# Editing an antibody against a phage head closure protein

The target is a phage head closure protein from Eubacteriales: MWCDTLELGKLEIAVNDNGVEEETITTREVFCNEKSVTTNEYYQSSQNGNEIKIIFEVKQIDYEKEQFVLYENETYKIIRTYKTNSEDIELHCALKEGLA

The starting antibody Fv, numbered sequentially along each chain: VH: QVQLQESGPGLVKPSQTLSLTCSFSGFSWSDPYAEVGWIRQPSGKGLEWLAYIDADNFKEYNPSLKSRLTISKDTSKNQVSLKITSVTAADTAVYFCARIIPRLFAYWGQGTLVTVSS VL: DIQMTQSTSSLSASVGDRVTITCRASQRINKYLAWYQQKPGKAVKLLIYYASKLYSGVPSRFSGSGSGTDYTLTISSLQQEDFATYFCQQNYDYPLTFGQGTKLEIK

Co-folded model of the target and the binder:
């Protein structure tokens, strides 16, 4: 269902005039479809010590290699992507726990 | 100021496990966006990305080496470790750790040479 | 895996010269391309990201360009401190991969 939305987050780190690092997240809202995590996807993520919690489908033209997804007050890290067809891409996401 | 320093054994015999440690300052594992990775450079050759680990303990490995690599972190010491099992002469290289700003290696250590020799 | 090729392994040049270093990807990488400088005894430095964006603190004589599979690093007026080895790296997809390097030497 393409009526749902998420925010794609891009981390930028820059050094200010005082030599101090400043971390910023810029976000863009895009349409999405939430998808179930398959058994194969769960198994592969668990072998690396990573856990996929959720999969989002977005349009390929909307994805610009952002690192994070903000969805329903949770922050996720995009750990891999799969192009499912010529127009769509899946974002396979793990929960970002360092913000808790 | 971000600084990273590698520590390794210098010389390792074939079939043994190579263990490397990266100590860093200027950022810490308490930064929720911290990422640190390992890169190696065989003599006279290009650079090869090996693995990274982030503040959430998410890890990625170069698939050509995945079965032999283990990356881990010590949050109390601002350290990252890399282990490579079953080493051969092909593993002789300078090993670098680097702070990652997603998919970019923004700050590097000076590297440590590891030689695999009988 | 995406292979990065720097066809020139070394270049000789003089202070003041304009130098161009090239890098080719085995597939289109949509400007997800970075340039690094390596000098003996010093930490590697990130120079350019996203093909053409100058990283913080990098002198303006460095510039990058390219699209698709073909990318270049240009040093507009070579300085003594610029003699080093330069690497490209794609950050389009994992595994992250580097070119073999181009050593810039004093003529």
């Amino acid at each position: 269902m393409w009526c749902d939305t998420l925010e794609l987050g891009k981390l930028e780190i820059a050094v200010n005039d005082n030599g101090v690092e400043e971390e910023t997240i810029t976000t863009r809202e895009v349409f999405c479809n939430e998808k179930s995590v398959t058994t194969n996807e769960y198994y592969q993520s668990s072998q690396n010590g990573n856990e996929i919690k959720i999969i989002f489908e977005v349009k390929q033209i909307d994805y610009e290699k952002e690192q994070f997804v903000l969805y329903e007050n949770e922050t996720y890290k995009i750990i891999r992507t799969y192009k499912t067809n010529s127009e769509d891409i899946e974002l396979h996401c793990a929960l970002k726990e360092g913000l808790a | 100021q971000v600084q990273l320093q590698e520590s390794g054994p210098g010389l390792v015999k074939p079939s043994q496990t190579l263990s490397l440690t990266c100590s860093f300052s200027g950022f810490s594992w308490s930064d929720p966006y911290a990422e640190v990775g390992w890169i190696r450079q065989p003599s006279g050759k290009g650079l090869e990305w090996l693995a990274y680990i982030d503040a959430d303990n998410f890890k990625e490995y170069n698939p050509s080496l995945k079965s032999r690599l283990t990356i881990s972190k010590d949050t109390s010491k601002n350290q990252v470790s890399l282990k490579i099992t079953s080493v051969t002469a092909a593993d002789t290289a300078v090993y670098f750790c680097a702070r990652i700003i997603p998919r970019l290696f923004a700050y590097w250590g000076q590297g440590t040479l590891v030689t695999v020799s009988s | 895996d995406i292979q990065m090729t720097q066809s020139t392994s070394s270049l000789s040049a003089s202070v003041g010269d304009r130098v161009t270093i090239t890098c080719r990807a085995s597939q289109r990488i949509n400007k997800y391309l970075a340039w690094y400088q390596q000098k003996p005894g010093k930490a590697v430095k990130l120079l350019i990201y996203y093909a053409s964006k100058l990283y913080s603190g990098v002198p303006s004589r460095f510039s990058g360009s390219g699209s698709g599979t073909d990318y270049t690093l240009t040093i507009s007026s070579l300085q003594q401190e610029d003699f080093a080895t330069y690497f490209c790296q794609q950050n389009y997809d994992y595994p992250l991969t580097f070119g073999q390097g181009t050593k810039l030497e004093i003529k």

All structures and binding outcomes here are computed predictions, not measurements.

## Design 1

The edits are VH R99K, VH P102N and VL N30D. VH R99 forms salt bridges with target E21 and E23, VH P102 rests against target L11 and Q67, and VL N30 has no stable target contact.

Computed binding goes up, making this the current lead. VH K99 keeps the bridge to target E23, while VH N102 stays against target Q67 and hydrogen bonds to the backbone of target L11. Unlike proline, asparagine can donate a hydrogen bond, which may help along this strand, though no edit is tested alone.

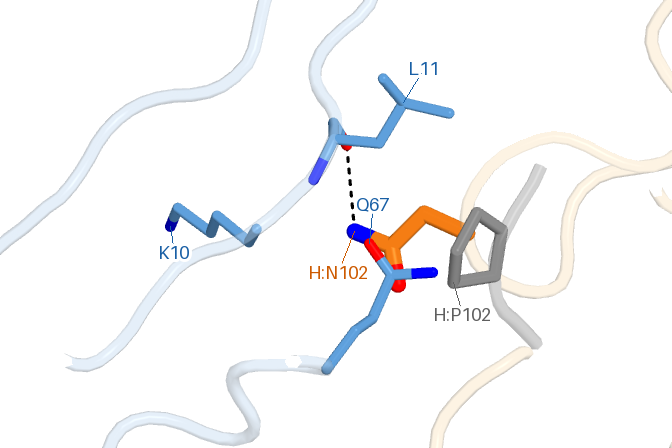
VH P102N beside target K10, L11 and Q67, with the old side chain gray, the new one orange and target residues blue. Each close-up shows one of several predicted models, with close polar atoms joined by dashes; the text goes by what most predictions agree on, which may be fewer bonds.

## Design 2

VH Y33A, D54S and I101V come together. VH Y33 lies against target I25, F68 and K96, VH D54 pairs with target K77, and VH I101 touches target L11, I13 and E23.

The result is a large predicted loss, and the complex cannot be modelled reliably. Shrinking all three side chains probably sacrifices both nonpolar contact and a salt bridge.

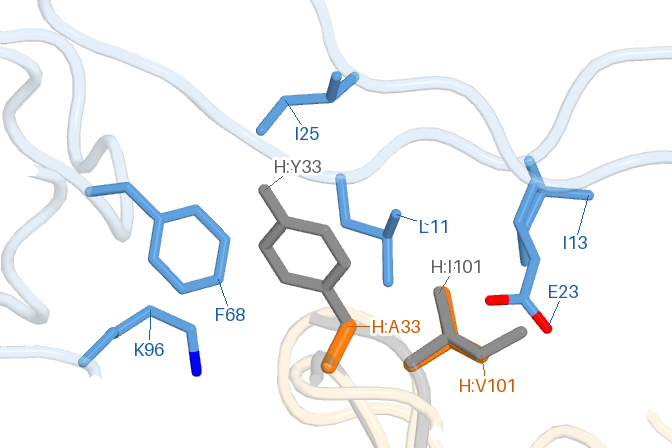
VH Y33A and I101V laid onto the earlier pose, with target L11, I13, E23, I25, F68 and K96.

## Design 3

VH I101E changes the isoleucine that sits against target L11, I13 and E23.

Computed binding goes down sharply, leaving no trustworthy pose. Glutamate would put a negative charge beside two hydrophobic residues and another acid, a likely mismatch with all three.

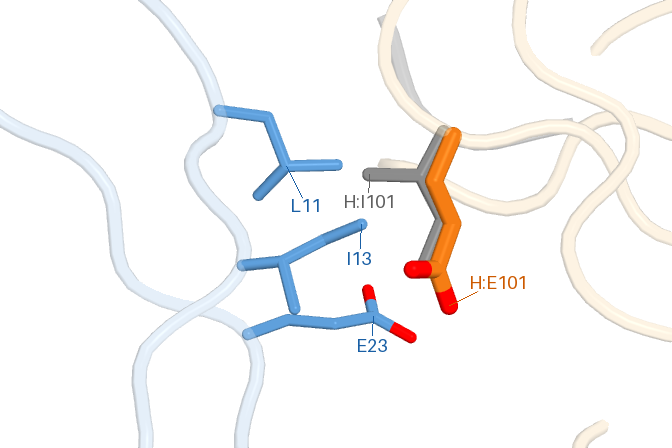
VH I101E laid onto the earlier pose, with target L11, I13 and E23.

## Design 4

VH D31N replaces an aspartate lying near another acid, target E23.

Predicted binding is essentially unchanged, and the edit is not kept. VH N31 hydrogen bonds to target E23. Perhaps water already screens the two charges, leaving little repulsion to relieve.

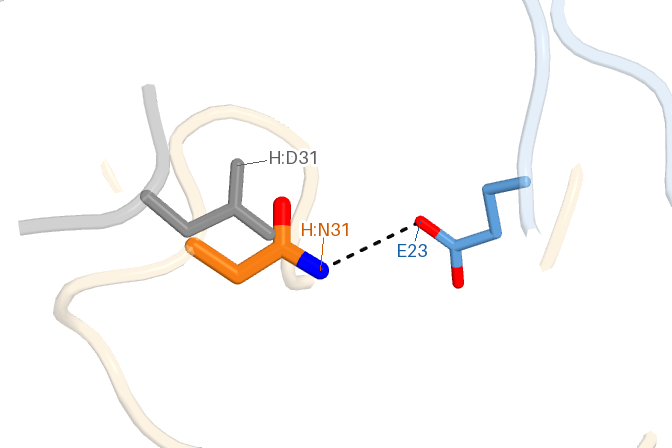
VH D31N beside target E23.

## Design 5

This design pairs VH R103L with VL Y92Q. VH R103 only grazes target K65 and Q67, while VL Y92 leans on target K65 and makes a backbone hydrogen bond to it.

The pair is expected to hurt greatly, and the antibody's placement becomes uncertain. Losing the aromatic ring against the lysine may matter, but the arginine edit could also contribute.

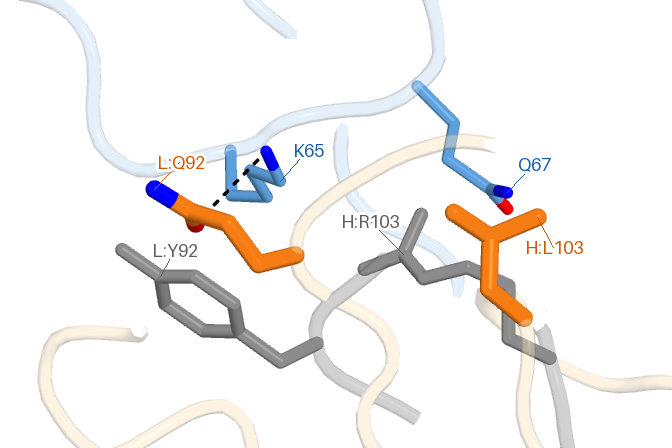
VL Y92Q and VH R103L with target K65 and Q67.

## Design 6

VH A34L and VL S52T alter residues in CDR-H1 and CDR-L2 that have no consistent contact with the target.

A predicted gain follows, and both edits join the current lead. Neither new residue engages the target, but VH D54 gains a salt bridge to target K96. An indirect effect on loop shape is possible, though the contacts do not establish a cause.

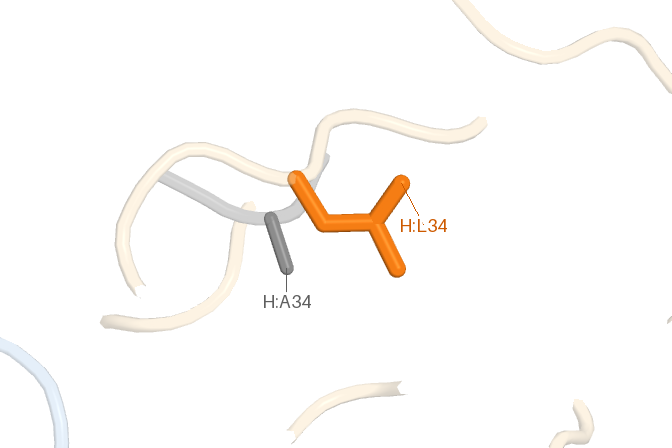
VH A34L, with no target residue near enough to draw.

## Design 7

VH D56H replaces an aspartate that touches target K96 and E97, forming a salt bridge with the former and a hydrogen bond to the latter's backbone.

The predicted loss is large. Histidine preserves the packing and hydrogen bond, but both VH D56 and VH D54 lose their bridges to target K96. This lysine appears to need a negatively charged partner.

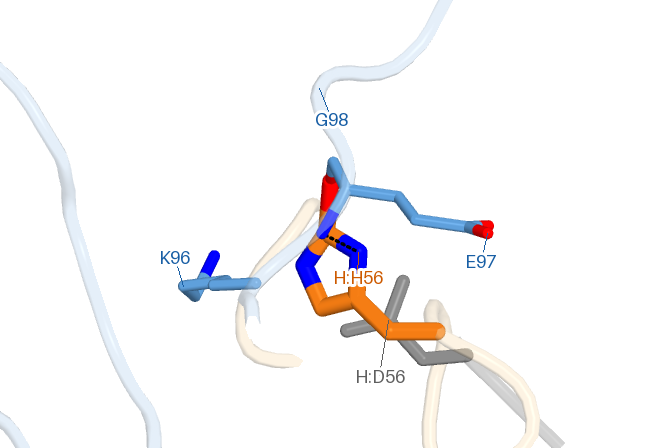
VH D56H with target K96, E97 and G98.

## Design 8

VL Y55R changes a CDR-L2 tyrosine resting on target I13.

The edit is expected to help and enters the current lead. VL R55 forms a salt bridge with target E21, while neighboring VL S56 loses its contacts with that glutamate. The charge pair seems to be worth more than the contacts it displaces.

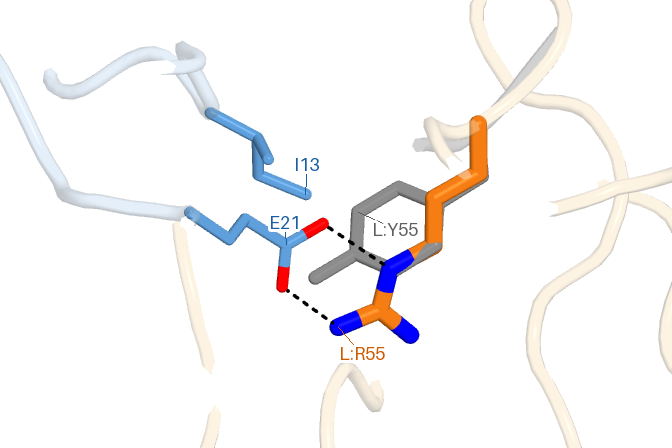
VL Y55R with target I13 and E21.

## Design 9

VH K99Y and I101M both fall in CDR-H3. VH K99 bridges to target E23, and VH I101 touches target I13 and E23.

Computed binding goes down steeply. VH M101 keeps the same neighbors, while VH Y99 offers target E23 a neutral hydrogen bond. The missing positive charge is a plausible cause, although methionine's shape and flexibility may also cost something.

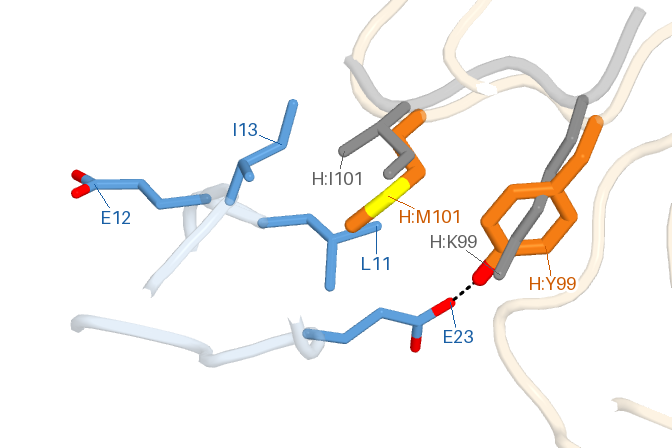
VH I101M and K99Y with target L11, E12, I13 and E23.

## Design 10

VH D31N is tried on the updated lead, where the aspartate still sits near target E23.

Computed binding holds about level, so the aspartate stays. The hydrogen bond to target E23 reappears, and VH N102 adds contact with target L11. In both backgrounds, removing an apparent charge conflict makes little difference.

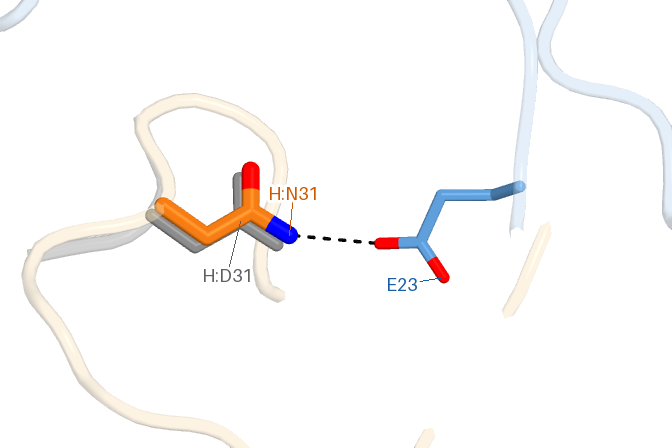
VH D31N next to target E23.

## Design 11

The edits are VH Y33F, VH F58V and VL Y92N. VH Y33 nestles among target L11, I25, F68, K96 and L99. VH F58 covers target N50, K77 and I79, and VL Y92 lies against target K65.

Together they give a predicted loss. VH F33 loses target L11, VH V58 reaches only target I79, and VL N92 retains just its backbone hydrogen bond. Hydrogen bonds from VH Y52 to target K77 and from VH R103 to target K65 also vanish. Reduced aromatic coverage is a likely reason, with no single edit isolated.

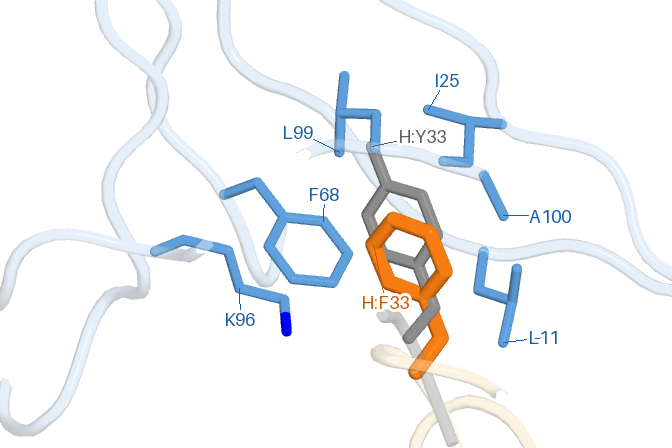
VH Y33F with target L11, I25, F68, K96, L99 and A100.

## Design 12

VH R103W accompanies VL R55F and Y92D. VH R103 hydrogen bonds to the backbone of target K65, VL Y92 rests on that lysine, and VL R55 pairs with target E21.

The combination is expected to hurt considerably. VL D92 gains a salt bridge to target K65, as does VH E60 to target R80. However, VH W103 merely brushes target Q67, and VL F55 has no lasting contact. The new charge pairs apparently cannot replace what is removed.

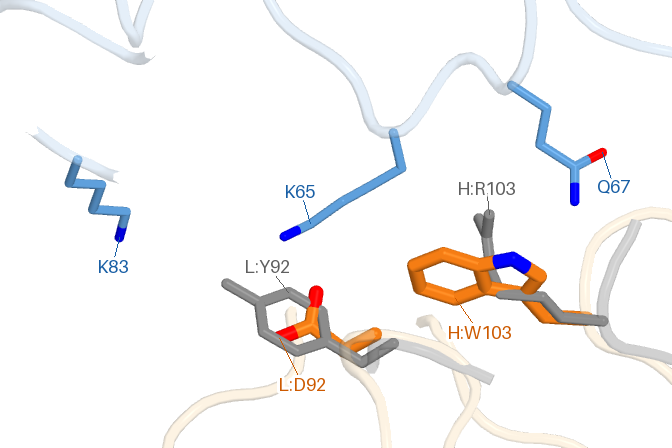
VL Y92D and VH R103W with target K65, Q67 and K83.

## Design 13

VH V36I enlarges a residue with no regular target contact.

There is no appreciable predicted change, and the current lead stands. The isoleucine also stays out of the interface, and the antibody probably just accommodates the extra carbon.

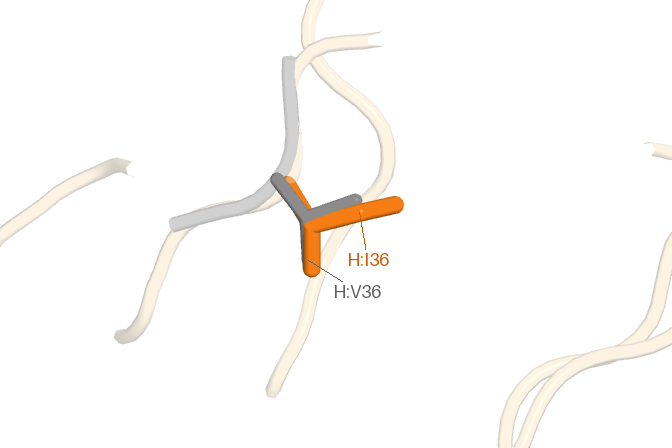
VH V36I, with no target residue within drawing range.

## Design 14

VH P32G replaces a proline that touches target L99 and makes a backbone hydrogen bond to target K96.

Computed binding stays about the same, and proline is retained. Glycine keeps the hydrogen bond but loses the contact with target L99, suggesting that the ring contributes little.

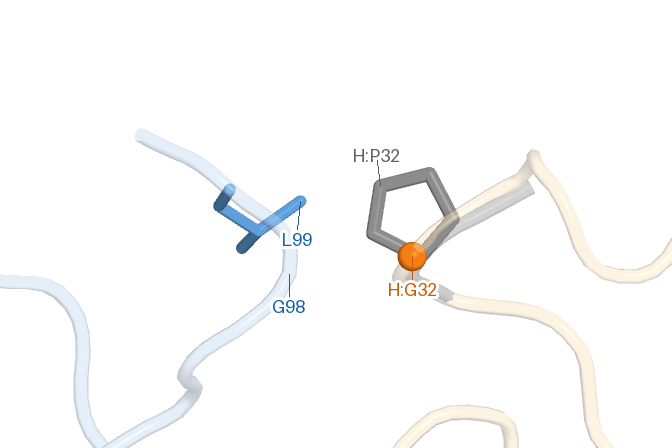
VH P32G with target G98 and L99.

## Design 15

This design combines VH W29F, VL R55F and VL N91H. Of the old residues, only VL R55 consistently meets the target, through its bridge to target E21.

A large predicted loss results. VL F55 lies against target I13 and E21 without a charge pair, and VH R103 loses its hydrogen bond to target K65 while sitting near that lysine's positive charge. The lost bridge may matter, as in design 12, but the other edits could disturb the loops.

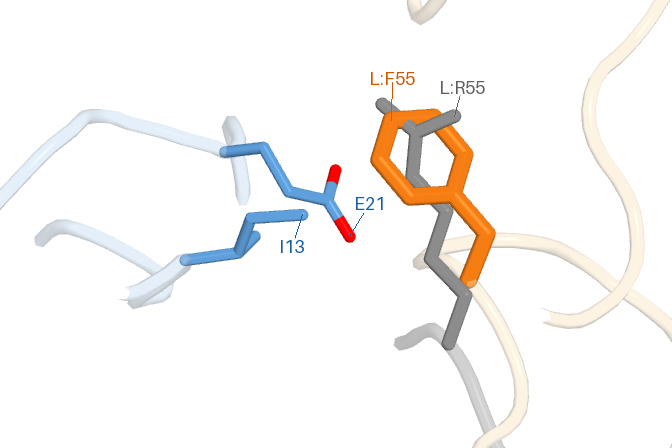
VL R55F with target I13 and E21.

## Design 16

VH N102S comes with VL K53N and N91S. VH N102 bonds to the backbone of target L11 and touches target Q67, while neither VL residue has a persistent target contact.

Computed binding goes far down, and no dependable pose emerges. Serine may be too short to reach the target backbone, though indirect effects from VL remain possible.

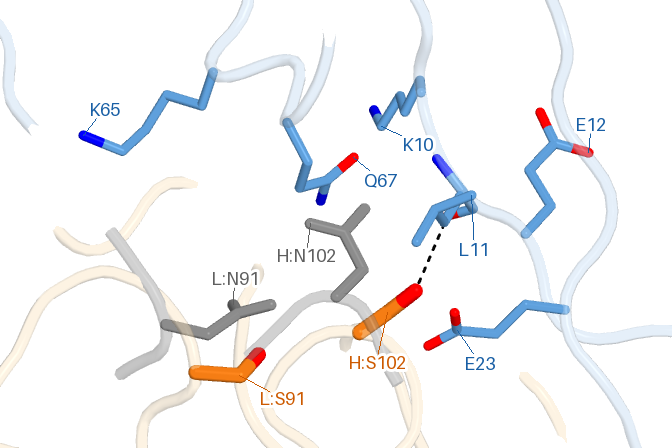
VH N102S and VL N91S with target K10, L11, E12, E23, K65 and Q67.

## What the predictions favor

Design 8 is the best overall, with a large predicted gain over the start and a confidently modelled interface. It carries VH A34L, R99K and P102N, plus VL N30D, S52T and Y55R.

Its sequence: VH: QVQLQESGPGLVKPSQTLSLTCSFSGFSWSDPYLEVGWIRQPSGKGLEWLAYIDADNFKEYNPSLKSRLTISKDTSKNQVSLKITSVTAADTAVYFCAKIINRLFAYWGQGTLVTVSS VL: DIQMTQSTSSLSASVGDRVTITCRASQRIDKYLAWYQQKPGKAVKLLIYYATKLRSGVPSRFSGSGSGTDYTLTISSLQQEDFATYFCQQNYDYPLTFGQGTKLEIK

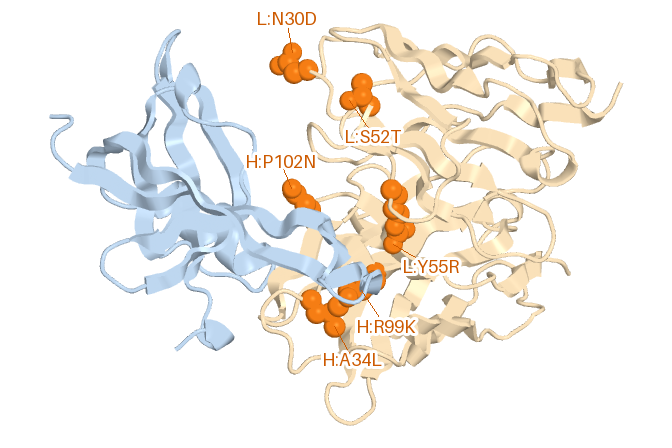
The final complex, with the target pale blue, the antibody pale orange and side chains that differ from the start as orange spheres.

The predictions favor complementary charges: positive VH K99 and VL R55 facing target E23 and E21, and acidic VH E35, D54 and D56 facing target K77 and K96. Single edits support this most directly at VH 56 and VL 55.

They also favor a hydrophobic side chain at VH 101, beside target I13. Combined edits suggest, less firmly, keeping aromatic rings at VH 33, VH 58 and VL 92, and hydrogen bond donors that reach the target backbone at VH 102 and 103.

The changes to avoid are an acid at VH 101, loss of charge at VH 56, and trimming several packing residues at once. A new hydrogen bond or salt bridge does not guarantee a predicted gain, so weigh it against what the old side chain provides.